Substitutions in a minibinder against Darcynin

A tyrosine stood on one helix of the target, Darcynin from Mesoterricola, with side chains from two helices of a 79-residue minibinder gathered around it. All structures and binding changes described here were computed, and none was measured.

Target sequence: MKYMVVMTMKFSSAWLAMPREQRNRFNETRLGPILGRYQERVRLRFFDAEAFRADVSDFVLFEFEDPKDYYFLMEELRDTELFTQDWITVKDLFLGIEGGYREFEKEMQHE

Starting binder sequence: MSLEDMKTVEEAAEYLDEVIDEFVEKMFAYFRARRELGLDDPRTREARREMMAAYREVQKVALYALLGPSEQGRRFLAQ

This is the structural model for those sequences.
Amino acid sequence: MKYMVVMTMKFSSAWLAMPREQRNRFNETRLGPILGRYQERVRLRFFDAEAFRADVSDFVLFEFEDPKDYYFLMEELRDTELFTQDWITVKDLFLGIEGGYREFEKEMQHE
Amino acid sequence: MSLEDMKTVEEAAEYLDEVIDEFVEKMFAYFRARRELGLDDPRTREARREMMAAYREVQKVALYALLGPSEQGRRFLAQ
Repeated sequence: MKYMVVMTMKFSSAWLAMPREQRNRFNETRLGPILGRYQERVRLRFFDAEAFRADVSDFVLFEFEDPKDYYFLMEELRDTELFTQDWITVKDLFLGIEGGYREFEKEMQHE
Repeated sequence: MSLEDMKTVEEAAEYLDEVIDEFVEKMFAYFRARRELGLDDPRTREARREMMAAYREVQKVALYALLGPSEQGRRFLAQ
């Protein structure tokens, strides 16, 4: 079963006030290594949404087959300054299942 | 069991896996009821309510992984 979590968020003024160099360094040295360790287990796609919504600056798609891998990745992200310093606020989270009705049809074929 | 009972990251990760499995079971039960009984049948409506309750638990656990006992996390889980 393939899952997707969609997470919407808003970056804080504290993050936006940081020099771009500092933000890039954080992404490269702190965030990137964490995401890289999970890249074959939890696939991320990151989207800028600020031009479209005032209350949401970005959203992220987390694609995974094993919910435990999602949980472990989230725990590691929780320990970064993004969340310990409230650089971002989560606005909403929802789960989807790729082809969920098709998976149900497969289950029914065994009856 | 609840999030507050979890002692380790491994236990909490297993709980997310369990609540997602429960949601999938309820989702399949809803799809079956809708197909066999129709959208308006009281049993189909109950299956949908059970599916949605299981879904809400998935959301809570999935957010707790990222926000945990933080003030942001507590506020979101209280909704």

That tyrosine was the target's Y71. The binder's first helix ran past it toward the target's F104, while its second and third helices met strand residues between I88 and L95. Each mutant was made from, and compared with, the best design so far, called the reference.

My guess from the prediction was that L16F strengthened binding. L16, on the binder's first helix, had rested against the target's P67, Y70 and Y71, and phenylalanine kept those partners. Binder D17 gained contact with target K68 and binder V61 with target Y71, while binder I20 lost target L95. An aromatic ring probably suited a surface of proline and tyrosine rings better than leucine did. This mutant became the reference.

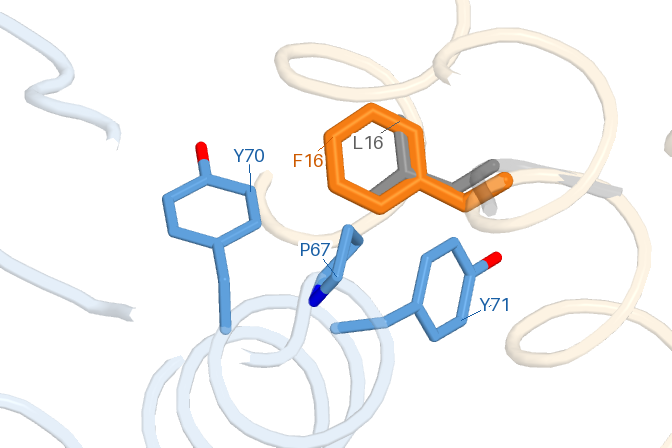
L16F beside target P67, Y70 and Y71, with the old side chain in gray, the new one in orange and target residues in blue. These views use one predicted model apiece and draw its polar contacts as dashes; a bond that most other predictions lack is treated as absent in the text.

Relative to the reference, L63I/L67F seemed to disfavor the predicted complex. Both second-helix positions kept their target partners, L93 for I63, and F83 and V90 for F67. Nearby, however, binder A62 lost target L93 and binder L66 lost target L77. The branched isoleucine or the larger ring may have unsettled the helix, but the pairing left the cause open.

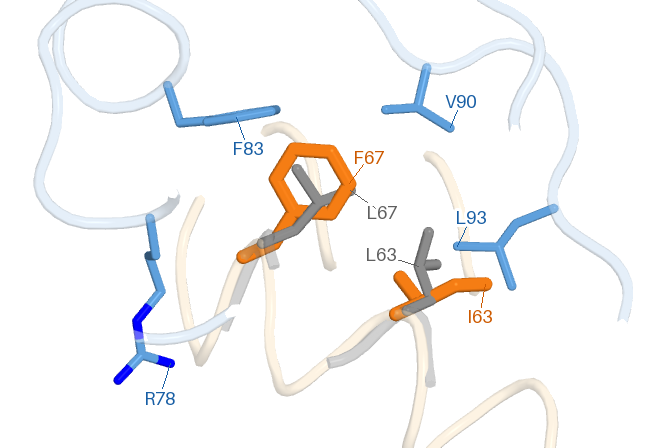
L63I/L67F with target R78, F83, V90 and L93.

V24Y/L66Q was predicted to weaken binding greatly. On the binder's first helix, Y24 touched target M1 as valine had. On the second, L66 had sat among the target's M7, M74, L77 and F83, and glutamine lost L77. The backbone hydrogen bond from binder A62 to target Y70 also went, as did the packing of binder D17 against target K68. A polar amide in that greasy pocket was a plausible cause, though the tyrosine could have contributed.

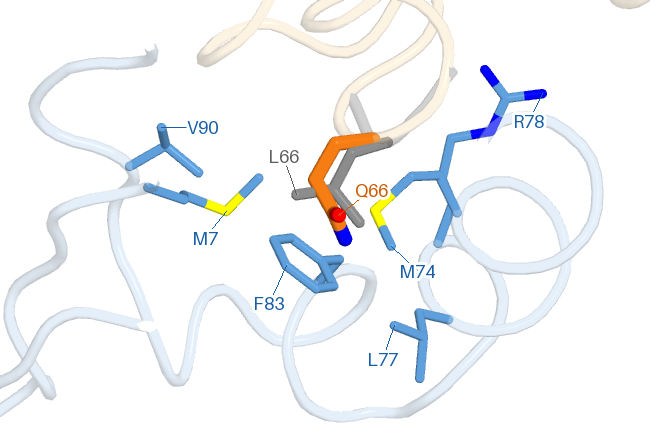
L66Q with target M7, M74, L77, R78, F83 and V90.

The computed effect of D17E on binding was neutral. Either acid at this first-helix position formed a salt bridge with target K68 and lay near the like charge of target D66. The extra methylene apparently altered neither the attraction nor the repulsion enough to matter, and D17 stayed.

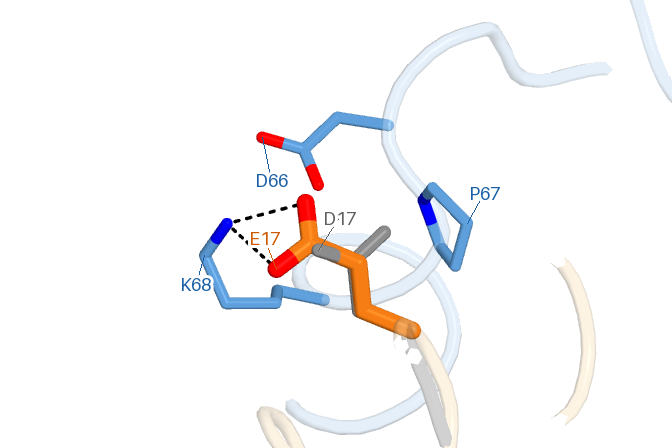
D17E with target D66, P67 and K68.

A12R/Q59R was worth a look, because it improved predicted binding. On the binder's first helix, A12 had simply touched target Y71. Arginine kept that contact and added a hydrogen bond to Y71 and a salt bridge to target E75, although it came near the positive target R78. On the second helix, R59 retained glutamine's hydrogen bond to the backbone of target L93 and added a salt bridge to target D92. Binder V58 lost its packing against target L95. Pairing with the target's acids probably explained the gain, though neither arginine was tested alone. Both joined F16 in the new reference.

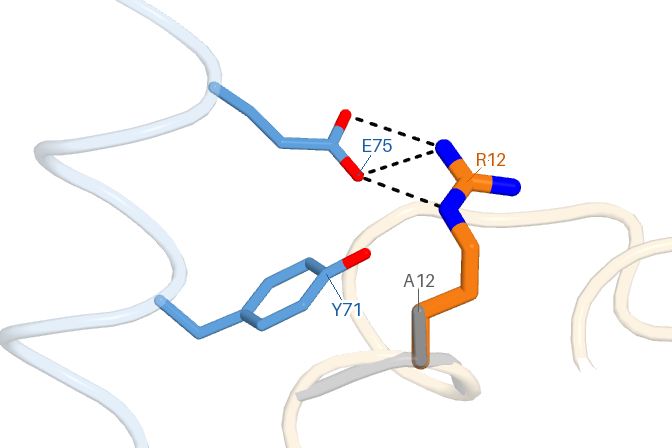
A12R with target Y71 and E75.

My reading was that D17E, tried on this new reference, left predicted binding about unchanged. Glutamate again bridged to target K68 and remained close to target D66. The added arginines had evidently created no preference for the longer acid.

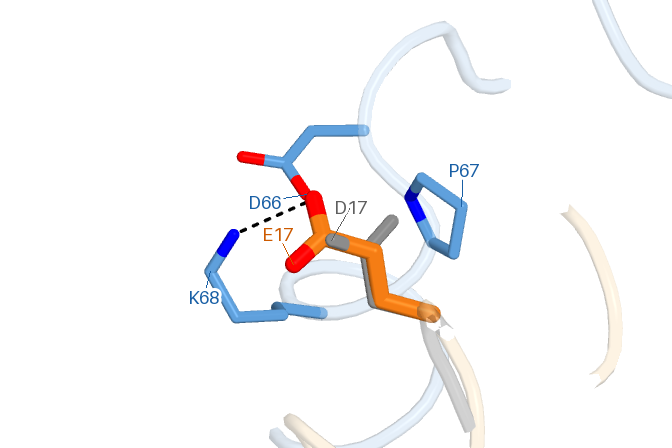
D17E with target D66, P67 and K68.

Relative to the reference, I20V seemed to leave the modelled complex about as favorable. Valine on the first helix reached the target's Y3 and P67 just as isoleucine had. A slightly smaller branched hydrophobe appeared sufficient, but offered no reason to replace I20.

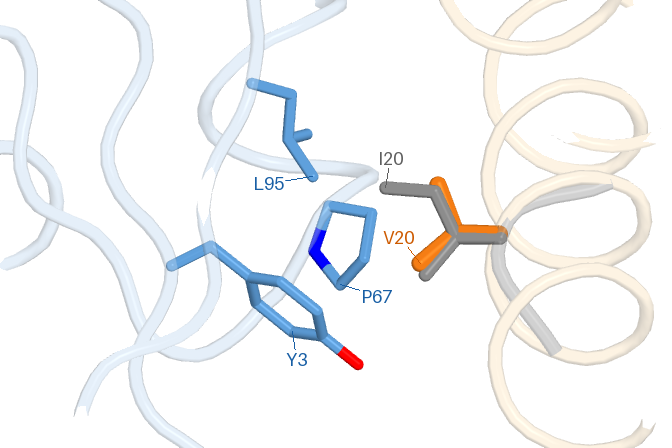
I20V with target Y3, P67 and L95.

D17E/R45K left predicted binding essentially where it was. Binder E17 kept the familiar relationships with target K68 and D66, and this time also touched target P67. Position 45, on the binder's second helix, had no consistent target partner as either arginine or lysine. Both substitutions preserved charge, and neither was kept.

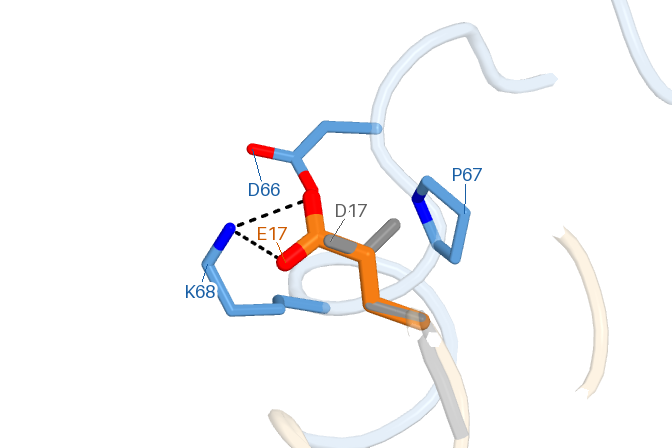
D17E with target D66, P67 and K68.

The effect of G68A on computed binding was detrimental. This residue lay in the loop after the binder's second helix and only grazed target R78, before and after, so the contacts did not explain the loss. Glycine can adopt backbone angles that alanine disfavors, and the turn may have needed that freedom. G68 stayed.

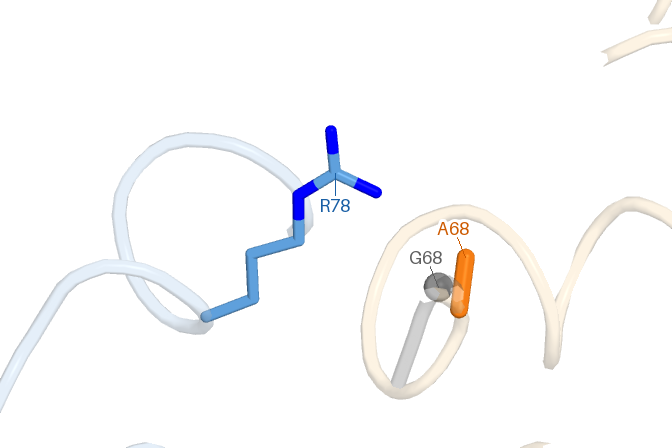
G68A beside target R78.

Y64I/L67G merited a look, because it severely impaired predicted binding. On the second helix, binder Y64 had made a backbone hydrogen bond to target R78, which I64 merely brushed. Glycine at 67 gave up leucine's contacts with target F83 and V90. Binder R12 and A62 also lost their hydrogen bonds to target Y71 and Y70, respectively, and binder L66 lost target L77. Removing the leucine probably uncovered a hydrophobic patch and loosened the helix end, but its share could not be separated from that of Y64I.

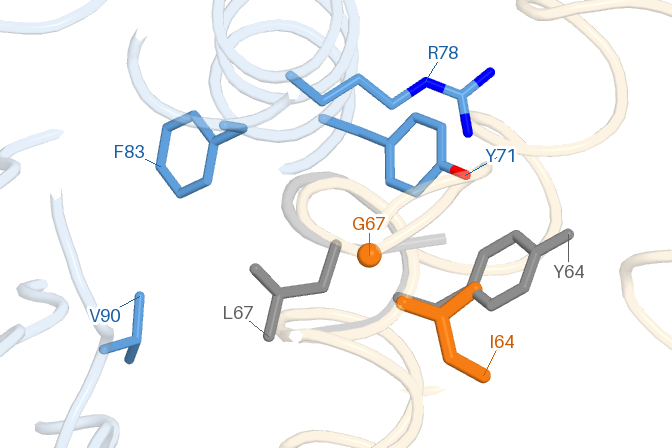
Y64I/L67G with target Y71, R78, F83 and V90.

My reading of the model was that R35M/L66E weakened binding. On the first helix, methionine settled against target F104 and M108, which arginine had only skimmed. Glutamate at binder position 66 kept target M7 and F83 but lost M74 and L77. Hydrogen bonds from binder A62 to target Y70 and from binder Q72 to target D86 disappeared too. A charge in the nonpolar pocket seemed the likelier liability, and the reference stood.

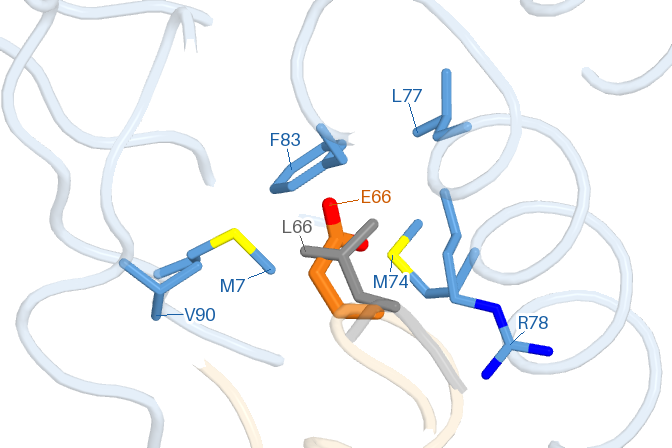
L66E with target M7, M74, L77, R78, F83 and V90.

Relative to the reference, V58A/L66I seemed to leave predicted complex formation unaffected. Binder position 58, on the second helix, had only marginal contact with target L95 as either residue. I66 preserved leucine's contacts with target M7, M74, L77 and F83, and binder M27 gained target G100. The pocket appeared to accept a differently shaped hydrophobe, at least in this pairing, which was not carried forward.

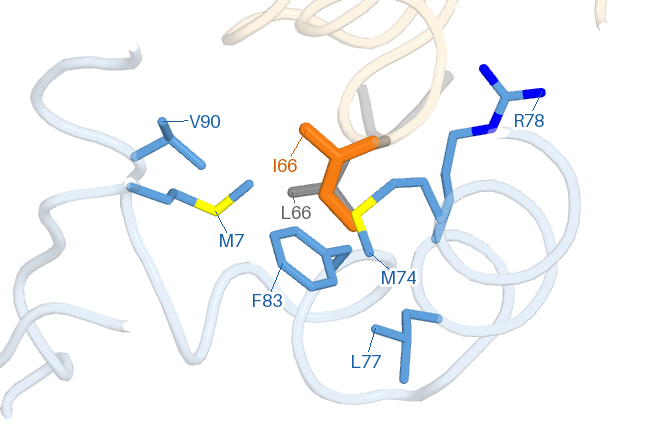
L66I with target M7, M74, L77, R78, F83 and V90.

E36Q left computed binding much the same. Binder E36, late in the first helix, had just reached target M108, and glutamine had no lasting partner. With no salt bridge at stake, the charge there probably mattered little.

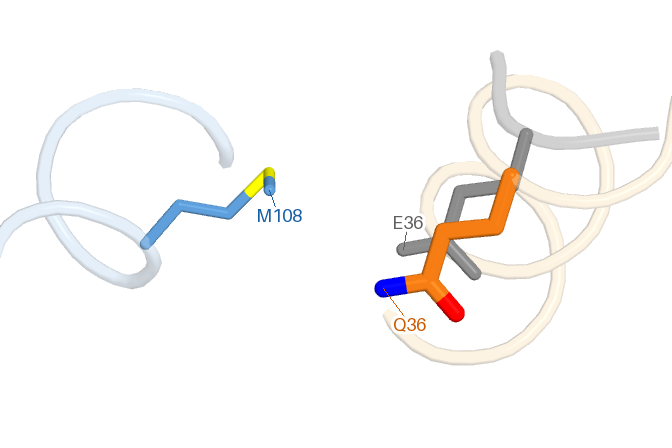
E36Q near target M108.

The predicted effect of E10G on binding was neutral. Both residues made only a glancing contact with target F72 from the binder's first helix. The glutamate seemed dispensable to the interface, but glycine, generally a poor helix former, brought no advantage and was not kept.

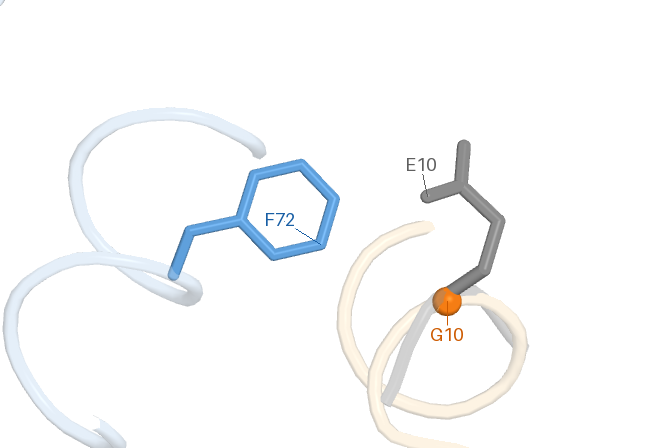
E10G near target F72.

L66E alone was worth a look, because it impaired modelled binding. As before, the binder's glutamate held target M7 and F83 while losing M74 and L77, and the hydrogen bonds from binder A62 to target Y70 and binder Q72 to target D86 vanished. This substitution was therefore enough to cause a loss without R35M. Together with the glutamine and isoleucine mutants, it suggested that the pocket required a nonpolar occupant, presumably because burying a polar group costs it its contact with water.

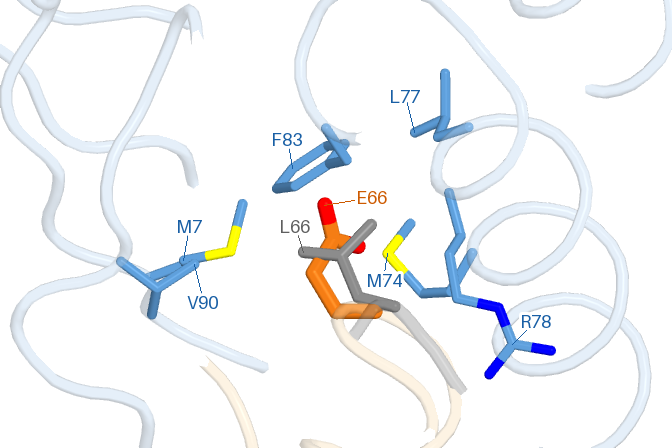
L66E with target M7, M74, L77, R78, F83 and V90.

My guess from the prediction was that R32N left binding unchanged. Asparagine on the first helix lay against target F104 as arginine had, and binder R35 also came to rest on that ring. The neighbor may have compensated for the shorter side chain. R32 stayed.

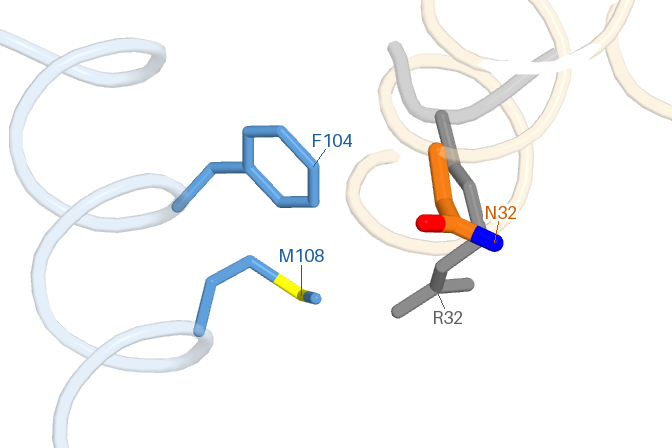
R32N with target F104 and M108.

Relative to the reference, L3V/E14R seemed neither to favor nor to disfavor the predicted complex. Position 3, in the binder's opening loop, scarcely reached target Y71 either way. On the first helix, E14 had formed a salt bridge with target K68, which R14 only brushed. That bridge appeared expendable, perhaps because binder D17 still paired with the same lysine. Neither substitution was kept.

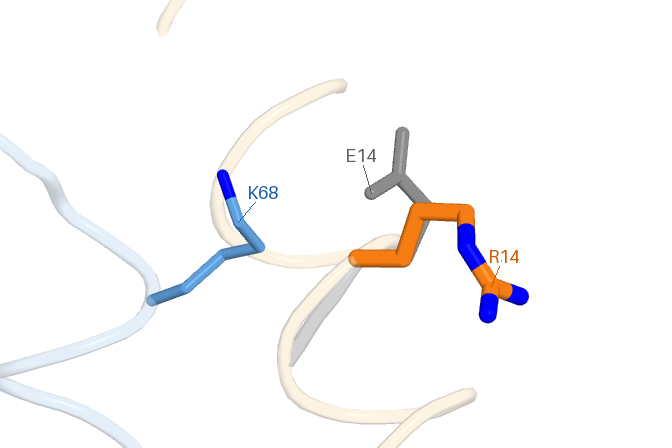
E14R beside target K68.

The best design overall carried A12R/L16F/Q59R. It was predicted to bind far better than the starting binder, with a confidently modelled interface.

Final binder sequence: MSLEDMKTVEERAEYFDEVIDEFVEKMFAYFRARRELGLDDPRTREARREMMAAYREVRKVALYALLGPSEQGRRFLAQ

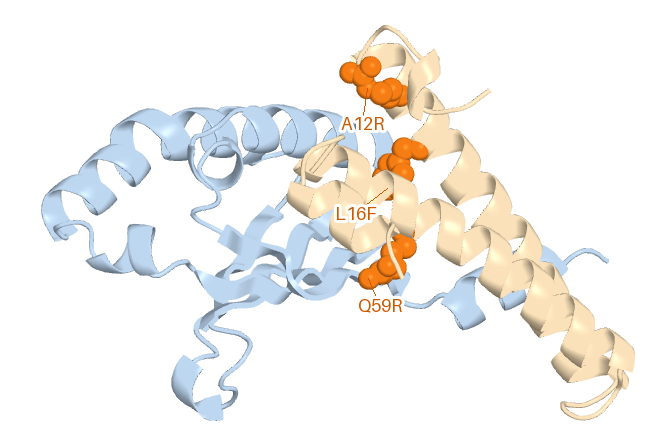
The final complex, with the target in pale blue, the binder in pale orange and the side chains that differ from the start as orange spheres.

The predictions favored a binder with a hydrophobic center and complementary charges beside it. Binder position 16 did better with an aromatic ring against target P67, Y70 and Y71. Position 66 called for an aliphatic side chain, leucine or apparently isoleucine, among target M7, M74, L77 and F83. Leucine at 67, covering target F83 and V90, was best retained, although its replacements were tested only in pairs. Arginines at binder positions 12 and 59 were favored together, facing target E75 and D92, and either acid served at 17 opposite target K68. Binder F28 and F31 against target F104, and the hydrogen bonds of binder Y55 and Q72 to the target backbone, remained in the final model but were never varied.

The predictions argued against charge, and probably any polar group, at binder position 66, against alanine in place of the loop's G68, and against the paired substitutions tried at 63, 64 and 67. Every weakened mutant included a change in this short stretch, whereas the substitutions tried at binder positions 10, 14, 20, 32 and 36 made little predicted difference.